# Refining an Antibody Against a BetI-Type Repressor Domain

The target is a BetI-type transcriptional repressor C-terminal domain-containing protein from Streptomyces. Repressors of this family switch genes off by binding DNA. The binder is an antibody Fv, a heavy and a light variable domain. All structures and outcomes here are computed predictions; nothing has been measured in a laboratory.

Target sequence: MERAGYTRGAFYGNFDGKQQLILALLEQRTERELAEVQALSANAGSFEETIEHLRTWHRERDKNFASWLALRTELWLYGMRDPAVLSVLADRERRSREAMTQALTQGFAARSVTPPAPVELLALIVHALDDGLSIQRVLSAGESPAGGVMDVVDLLMRSWTALARAGTTEPTGPPAPESGTTP

Starting antibody: VH: QVHLVQSGAEVKEPGSSVTVSCKASGGSSGHHAISWVRQAPGQGLEWMGGIIPDLDLETSAQRFQGRVTFTADESTTTVYMDLSSLRSDDTAVYYCARGKLLFKKGPRPRIIILMDSWGQGTLVTVSS VL: EIVMTQSPATLSLSSGERATLSCRASRSISSFLAWYQQKPGQAPRLLIYDASIRATGFSARFAGSGSGTEFTLTISSLQSEDSAIYYCQQLYDIFPLTFGQGTKVEIK

Structure prediction before any mutation:
Amino acid sequence: MERAGYTRGAFYGNFDGKQQLILALLEQRTERELAEVQALSANAGSFEETIEHLRTWHRERDKNFASWLALRTELWLYGMRDPAVLSVLADRERRSREAMTQALTQGFAARSVTPPAPVELLALIVHALDDGLSIQRVLSAGESPAGGVMDVVDLLMRSWTALARAGTTEPTGPPAPESGTTP
Amino acid sequence: QVHLVQSGAEVKEPGSSVTVSCKASGGSSGHHAISWVRQAPGQGLEWMGGIIPDLDLETSAQRFQGRVTFTADESTTTVYMDLSSLRSDDTAVYYCARGKLLFKKGPRPRIIILMDSWGQGTLVTVSS
Amino acid sequence: EIVMTQSPATLSLSSGERATLSCRASRSISSFLAWYQQKPGQAPRLLIYDASIRATGFSARFAGSGSGTEFTLTISSLQSEDSAIYYCQQLYDIFPLTFGQGTKVEIK
């Protein structure tokens, strides 16, 4: 193991193993990505504008997507067998879900609707779909949906908004006689 | 001591591609990154992207995504930058630089790349 | 992305004078900053890292200081061989790496 000869407080060392390097890289990358998403949300004038900013951010963020996914997956396998690694991964996941919860809360407020379920659950659904779509993007190269995960998020928000509005009005029987509207 | 030797200057037509090689000699390998930095005439340094070979990790700056690829050949200790769809504003000197991946300990541990070895540069001229 | 801003663009001084170069980061980067020296026709050369630690082969005339968002490179007694462009670079994020636009130091 090679050590750099740096002064006080700069005990720069080589990593003890590949897993520690990967963990540190992913932690450092997560910190930056959360800050970028927060800045995009803060600079948007509407939920729709936020979605478009995030769509651009996702599309242009990093062309070596598969390599980063492979590193993350490798670390997940280690976490299944090492509680210390699992704990760090769980903290990363929690922070990502919290950022999503805040974004969704703002999205429903902007649409003037009460969320149709606890926003933490909705954030978990989006997070889990992002993970699954990431895997499918690699496994199904050339068959990935246009627009990626943000098309899915847009669809979910429209659906959840519709669900929330149906939940605030009870189903009624047939339309009143003077209403000739059809479905 | 690590010495980085780059391939020679190139003159290219718009729309074509270029490959610049960077061969390392001397020194031992470890966890390191190879970065590519370009400098247009009279301009500053612009990071294009890099590779961490031990992790098979490649990343590129957003403005070059879709046009640039970085590869490593471990058997020859050579890394390559391939830049496609060349334009006249791609005229620049292209540097490879090797940096140790260092882990700064503390309450907020961080990885840094200390770029202490640079190639001689490769001039790529794209005719207008 | 962390944006690095240097000032002044050009610094013209007489031999023996003290040069002061400034570098500002768009967010706090603690002490994670490097300085490079680039002479005409040459690759950049690592001068200072970790904001204040001088690389091997540079005179004690070169000193770096600062933390957070504000950093300074000082050359205490300019020599003719110090004519170069000096770049700062943040060490806080490893991809992307970002540089300041440079300060050209000229000796009259």
């Amino acid at each position: 193991m090679e050590r750099a000869g740096y002064t006080r407080g700069a005990f720069y060392g080589n990593f003890d193993g590949k897993q520690q390097l990967i963990l540190a890289l992913l932690e450092q990358r997560t910190e930056r990505e959360l800050a970028e998403v927060q800045a995009l949300s803060a600079n948007a004038g509407s939920f729709e504008e936020t979605i478009e900013h995030l769509r651009t951010w996702h599309r242009e963020r990093d062309k070596n997507f598969a390599s980063w996914l492979a590193l993350r997956t490798e670390l997940w396998l280690y976490g299944m067998r090492d509680p210390a690694v699992l704990s760090v991964l769980a903290d990363r996941e929690r922070r990502s879900r919290e950022a999503m919860t805040q974004a969704l809360t703002q999205g429903f407020a902007a649409r003037s609707v009460t969320p149709p379920a606890p926003v933490e659950l909705l954030a978990l659904i989006v997070h889990a779909l992002d993970d699954g779509l990431s895997i499918q993007r690699v496994l199904s190269a050339g068959e990935s949906p246009a627009g990626g995960v943000m098309d899915v998020v847009d669809l979910l928000m429209r659906s959840w908004t519709a669900l929330a509005r149906a939940g605030t009005t009870e189903p009624t029987g047939p339309p009143a006689p003077e209403s000739g509207t059809t479905p | 001591q690590v010495h980085l030797v780059q391939s020679g200057a190139e003159v290219k037509e718009p729309g074509s591609s270029v490959t610049v090689s960077c061969k390392a000699s001397g020194g031992s390998s470890g966890h390191h990154a190879i970065s590519w930095v370009r400098q247009a005439p009279g301009q500053g340094l612009e990071w294009m992207g890099g590779i961490i070979p031990d992790l098979d990790l490649e990343t590129s700056a957003q403005r070059f995504q879709g046009r640039v690829t970085f590869t490593a050949d471990e058997s020859t200790t050579t890394v390559y930058m391939d830049l496609s769809s060349l334009r006249s504003d791609d005229t620049a000197v292209y540097y490879c630089a090797r940096g140790k991946l260092l882990f700064k300990k503390g309450p907020r541990p961080r990885i840094i790349i200390l770029m202490d070895s640079w190639g001689q540069g490769t001039l790529v001229t794209v005719s207008s | 992305e962390i944006v690095m801003t240097q000032s002044p663009a050009t610094l013209s001084l007489s031999s023996g004078e003290r040069a002061t170069l400034s570098c500002r980061a768009s967010r706090s980067i603690s002490s994670f900053l490097a300085w490079y020296q680039q002479k005409p026709g040459q690759a950049p050369r690592l001068l200072i890292y970790d904001a204040s630690i001088r690389a091997t082969g540079f005179s004690a005339r070169f000193a770096g200081s600062g933390s957070g968002t504000e950093f300074t490179l000082t050359i205490s007694s300019l020599q003719s061989e110090d004519s170069a462009i000096y770049y700062c670079q943040q060490l806080y994020d490893i991809f992307p790496l970002t540089f300041g636009q440079g300060t050209k130091v000229e000796i009259k």

Residues are counted sequentially along each chain as shown, not by an antibody numbering scheme.

The site poses a mixed chemical problem. A target loop around Y12, G13, N14 and F15 offers aromatic rings and exposed backbone. Beside it, helices present greasy residues (L21, I22, A24, L25, W68, L71) among charged ones such as K18 and E31. A good binder must bury grease against grease while giving polar and charged groups suitable partners. At the start, heavy CDR-H3 does most of this work, CDR-H2 covers the leucine-rich helices, and the light chain adds contacts at the edge.

Each round tests one mutation, or a pair, on the reference, meaning the best design so far.

## Round 1: heavy I112V

Heavy I112, in CDR-H3, rests against the target's Y12. Valine is the same kind of side chain, one carbon shorter. The modelled interaction stays about as strong, and the reference is unchanged. V112 still meets Y12, while nearby heavy K105 gains contacts with G9 and Y12 and heavy F103 loses A24. The likely reason is simple similarity: both side chains are greasy and branched.

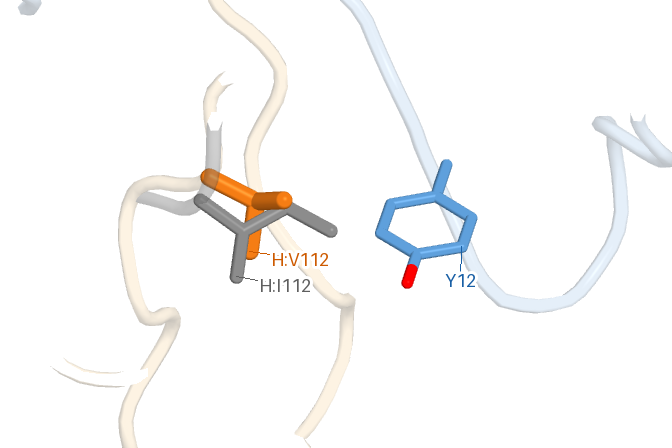
Close-up of heavy I112V beside target Y12, with the old side chain gray, the new one orange and the target's residues blue. These views use one predicted model apiece and draw its polar contacts as dashes; the text goes by what most predictions agree on, which may be fewer bonds.

## Round 2: light I53E

Light I53, in CDR-L2, has no steady partner on the target. Glutamate replaces a greasy group with a negative charge. The predicted strength hardly moves, so the reference stays. E53 does form a salt bridge with the target's R8, but heavy F103 no longer packs on A24. Perhaps an exposed charge pair gains little, because both partners must give up water to meet.

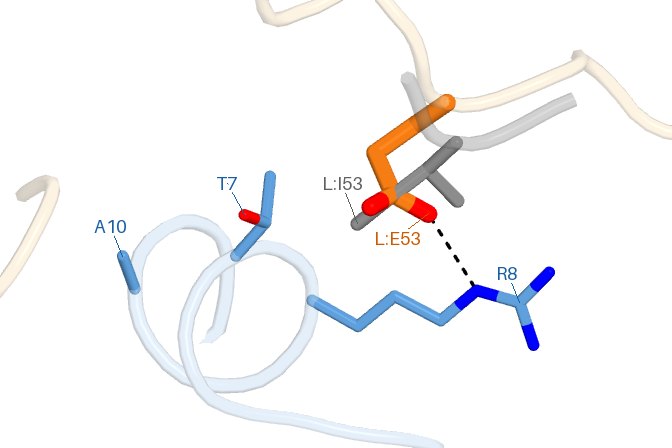
Close-up of light I53E near target T7, R8 and A10.

## Round 3: heavy F103Y

Heavy F103 sits in CDR-H3, pairing backbone to backbone with the target's G13 and packing on F15 and A24. Tyrosine adds a hydroxyl to the ring. Again the modelled interaction is essentially level, and the reference is kept. Y103 retains the G13 pairing and the F15 contact but gives up A24, while heavy Q62 gains a hydrogen bond to E60. The preserved aromatic ring probably explains the small effect.

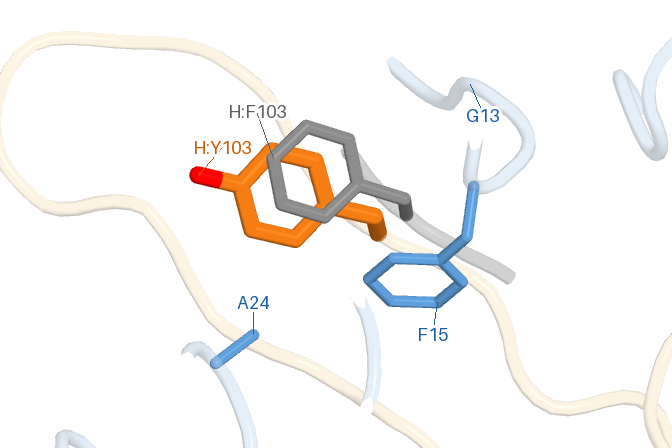
Close-up of heavy F103Y near target G13, F15 and A24.

## Round 4: light I53R

The same light CDR-L2 position, where I53 lacks a steady contact, now receives a positive charge. The predicted outcome is no clear change, and the reference carries on. R53 lies against the target's F11; light Y49 and T56 gain hydrogen bonds to the backbone of T7 and G5, while heavy L57 loses S67. Since either charge leaves the prediction level, this position appears tolerant at this stage.

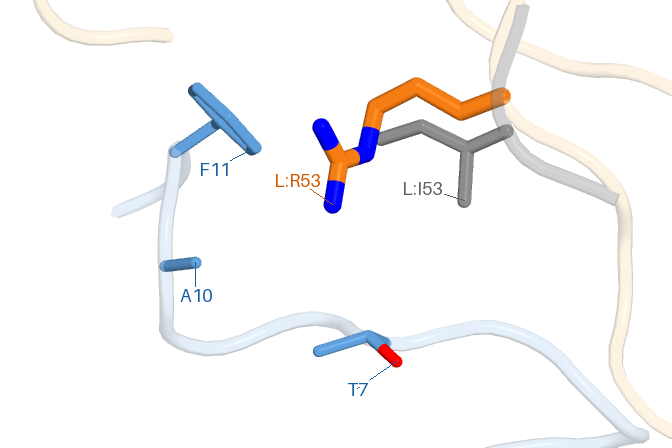
Close-up of light I53R near target T7, A10 and F11.

## Round 5: heavy L102M

Heavy L102, in CDR-H3, packs on the target's Y12. Methionine is similarly greasy but unbranched and more flexible. The modelled interaction neither strengthens nor weakens noticeably, leaving the reference in place. M102 keeps the Y12 contact, and nothing else shifts. One nonpolar side chain seems to stand in for another here.

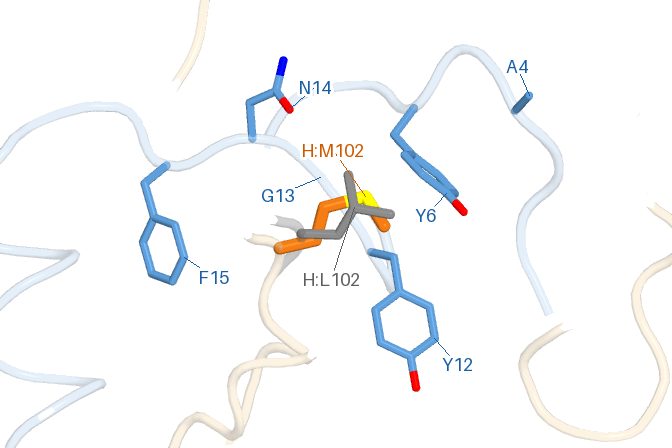
Close-up of heavy L102M near target A4, Y6, Y12, G13, N14 and F15.

## Round 6: heavy K100V/I111Q

Both mutations fall in CDR-H3. Heavy K100 has no steady contact, whereas heavy I111 packs on the target's F15, A24 and L25 and makes a backbone hydrogen bond to Q28. Together they leave the predicted strength about where it was, and the reference stands. The pose shifts: V100 only grazes R8, and Q111 touches L21 and A24 while keeping its backbone bond. Heavy F103 now pairs with T7 instead of G13. New contacts may offset the loss of grease at 111, but the pair cannot show each mutation's share.

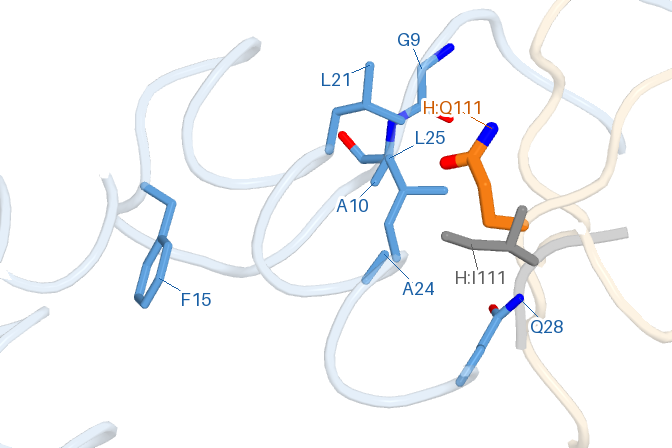
Close-up of heavy I111Q near target G9, A10, F15, L21, A24, L25 and Q28.

## Round 7: heavy D56G/E58T

These CDR-H2 residues touch the target only lightly, D56 near S67 and E58 near N64. The mutations remove two negative charges. The modelled interaction remains level, so the reference is retained. G56 still grazes S67, and T58 gains a backbone hydrogen bond to S67. With so little contact to lose, a small effect is unsurprising.

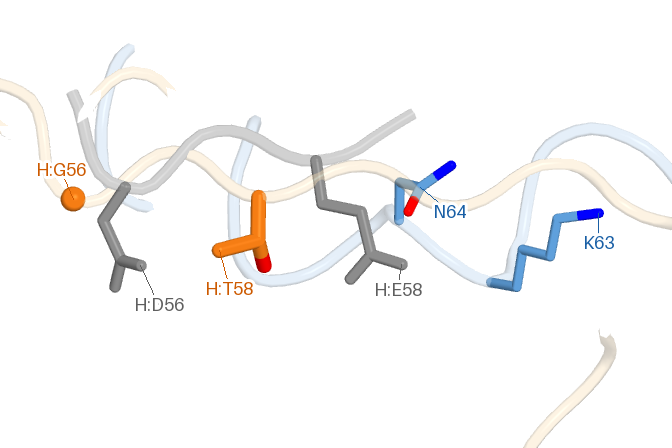
Close-up of heavy D56G/E58T near target K63 and N64.

## Round 8: heavy L101I/light Y49S

Heavy L101, in CDR-H3, brushes the target's F15. Light Y49, a framework residue, packs on Y6. The combined result is another near tie in predicted strength, and the reference does not change. I101 brushes F15 and L21, while S49 loses its target contact. Light I53 picks up R8, but heavy Q62 loses E60 and heavy F103 loses A24. The lost tyrosine contact may simply have contributed little.

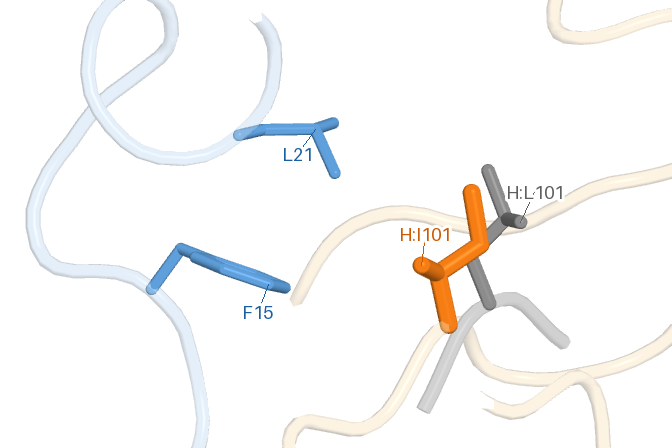
Close-up of heavy L101I near target F15 and L21.

## Round 9: heavy L55F/I112K

Heavy L55, in CDR-H2, packs on the target's K18, L21 and I22. Heavy I112, in CDR-H3, packs on Y12. One mutation enlarges a greasy side chain; the other swaps grease for positive charge. This time the modelled interaction gets stronger, and the double mutant becomes the new reference. F55 reaches L25 and L71 as well as its earlier partners, while K112 has no steady contact. The pose shifts, with heavy H31 meeting K18 and heavy D56 bonding to S67, though heavy Q62 and Q65 lose their contacts. The larger ring's extra greasy contact is a plausible cause, but the mutations were not separated.

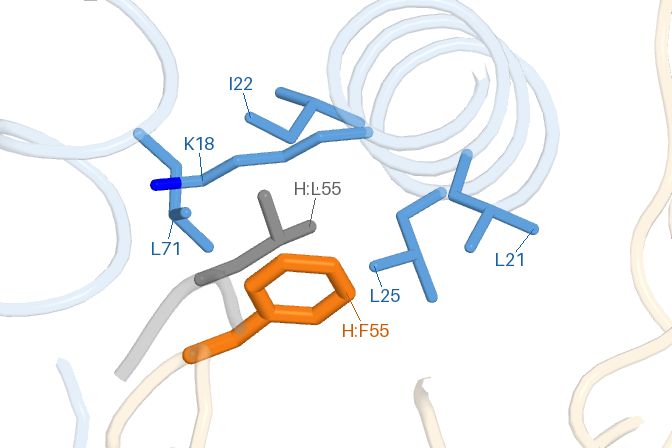
Close-up of heavy L55F near target K18, L21, I22, L25 and L71.

## Round 10: heavy I111W

In the new reference, heavy I111 packs on the target's L21, A24 and L25 and keeps its backbone hydrogen bond to Q28. Tryptophan is much bulkier. The modelled interaction gets far weaker, and the reference is kept. W111 bonds to the backbone of Q20 and packs on Q20, L21 and A24, but its own L25 contact and Q28 bond disappear, as do heavy F103's contacts with Q20 and A24. The ring is probably too large for the space isoleucine fills.

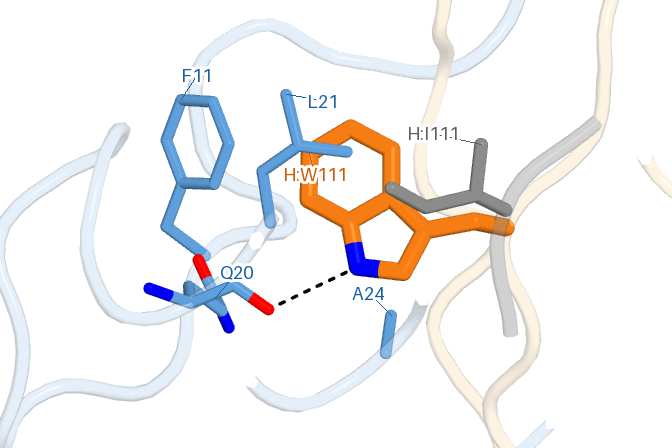
Close-up of heavy I111W near target F11, Q20, L21 and A24, with the old binder laid onto the new pose.

## Round 11: heavy G106S/light F95W

Heavy G106, in CDR-H3, grazes the target's G9, and light F95, in CDR-L3, grazes R32. The pair leaves the predicted strength practically unaltered, and the reference holds. S106 has no steady contact, while W95 makes a backbone hydrogen bond to R32. Both positions start with slight contact, which may be why the changes matter little.

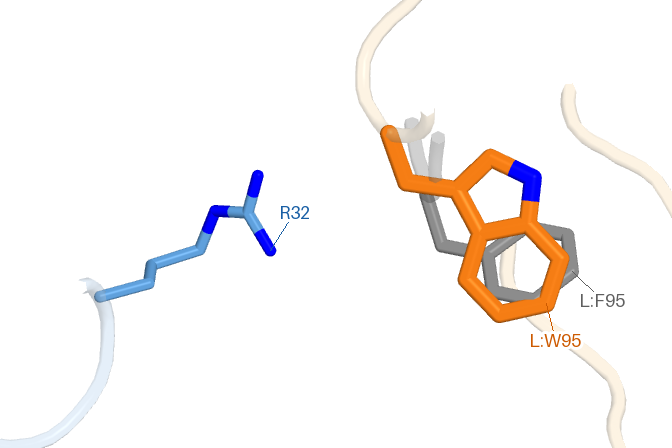
Close-up of light F95W near target R32.

## Round 12: heavy E58Q

Heavy E58, in CDR-H2, now packs on the target's K63 and makes a backbone hydrogen bond to N64. Glutamine keeps nearly the same size but drops the charge. No meaningful change in modelled strength follows, and the reference persists. Q58 preserves both contacts, though heavy S60 loses its hydrogen bond to K63. Similar size and a retained backbone bond fit this result.

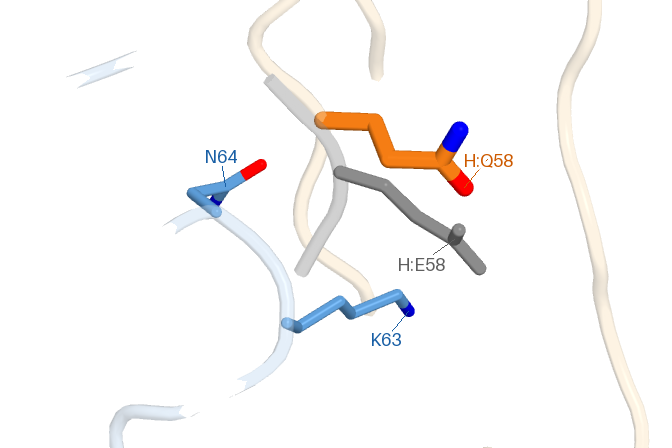
Close-up of heavy E58Q near target K63 and N64.

## Round 13: heavy F103S

Since the pose shift, heavy F103 in CDR-H3 packs on the target's Q20 and A24. Serine replaces the large ring with a small polar group. The modelled interaction gets stronger, and this single mutation joins the reference. S103 pairs backbone to backbone with F15 and both hydrogen-bonds to and packs on Q20. As the pose shifts, heavy K100 forms a salt bridge with D16 and heavy K104 makes a backbone bond to Q20; heavy S60 loses K63. A small polar residue probably suits polar Q20 better than the ring did.

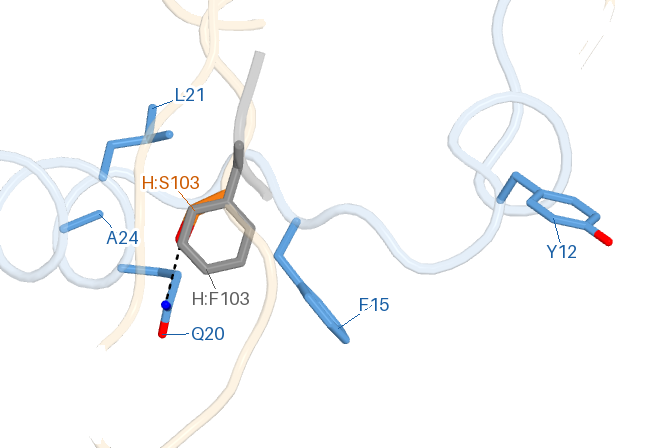
Close-up of heavy F103S near target Y12, F15, Q20, L21 and A24.

## Round 14: heavy S28T/K112I

Heavy S28, in CDR-H1, has no steady target contact. Heavy K112, in CDR-H3, now hydrogen-bonds to the target's N14. The modelled interaction gets weaker, so the reference stays. T28 remains without a contact, and I112 returns to Y12. The pose shifts: heavy S103 pairs with G13 instead of F15, heavy H31 leaves K18, and heavy K100 loses its salt bridge with D16. Losing polar and charged contacts may be the cost, though the pair leaves the blame unassigned.

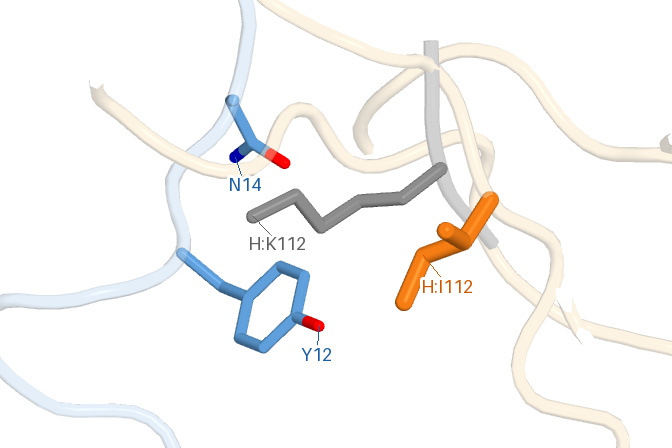
Close-up of heavy K112I near target Y12 and N14.

## Round 15: heavy S103N/light D50F

Heavy S103 holds its F15 backbone pairing and Q20 contacts, while light D50, in CDR-L2, hydrogen-bonds to the target's N14. The mutations bring a larger polar group and a greasy ring. The modelled interaction gets far weaker, and the reference is not replaced. N103 pairs with G13 and packs on F15, losing Q20; F50 packs on Y12, losing N14. Heavy K100 also loses D16. The lost polar contacts offer a likely reason, but neither mutation can be blamed alone.

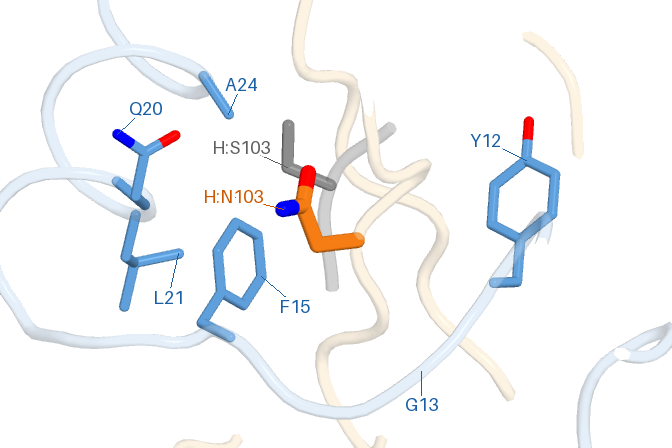
Close-up of heavy S103N near target Y12, G13, F15, Q20, L21 and A24.

## The Best Design

The best design is the reference from round 13, carrying heavy L55F, I112K and F103S. Its modelled interaction is far stronger than the starting antibody's, with moderate confidence in the predicted interface.

Final antibody: VH: QVHLVQSGAEVKEPGSSVTVSCKASGGSSGHHAISWVRQAPGQGLEWMGGIIPDFDLETSAQRFQGRVTFTADESTTTVYMDLSSLRSDDTAVYYCARGKLLSKKGPRPRIKILMDSWGQGTLVTVSS VL: EIVMTQSPATLSLSSGERATLSCRASRSISSFLAWYQQKPGQAPRLLIYDASIRATGFSARFAGSGSGTEFTLTISSLQSEDSAIYYCQQLYDIFPLTFGQGTKVEIK

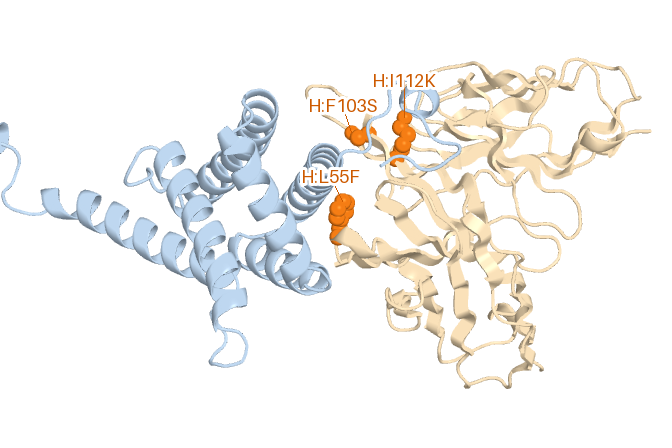
The whole final complex, with the target pale blue, the binder pale orange and the side chains that differ from the start shown as orange spheres.

## What This Target Wants from a Binder

The predictions favor a large aromatic side chain at heavy 55, set among the target's K18, L21, I22, L25 and L71. Phenylalanine arrived there together with I112K, so its own share remains uncertain.

At heavy 103, they favor small, polar serine beside Q20, the one gain traced to a single mutation. Tyrosine made no difference in the earlier pose, and asparagine appeared only in a losing pair, so the case against larger polar groups is tentative.

Heavy 111 favors a mid-sized greasy residue facing L21 and L25. Tryptophan is best avoided; glutamine was tolerated, but only in the earlier pose and alongside K100V.

Lysine at heavy 112, near N14, is favored with some doubt, because both its arrival and its removal came in pairs. Heavy K100 is worth keeping now that it faces D16, although its loss did no visible harm before that contact existed. Light D50, which bonds to N14, also merits keeping, with the same caution about paired mutations.

Heavy R108 and R110 place positive charge near the target's acidic E27, E31 and D91. That match makes chemical sense, but neither arginine was tested. Heavy 58 and light 53 look more forgiving, though light 53 was tried only in the earlier pose.

Overall, the predictions favor filling the greasy helical surface without overcrowding it, and keeping small polar or positively charged groups where the loop and Q20 can meet them.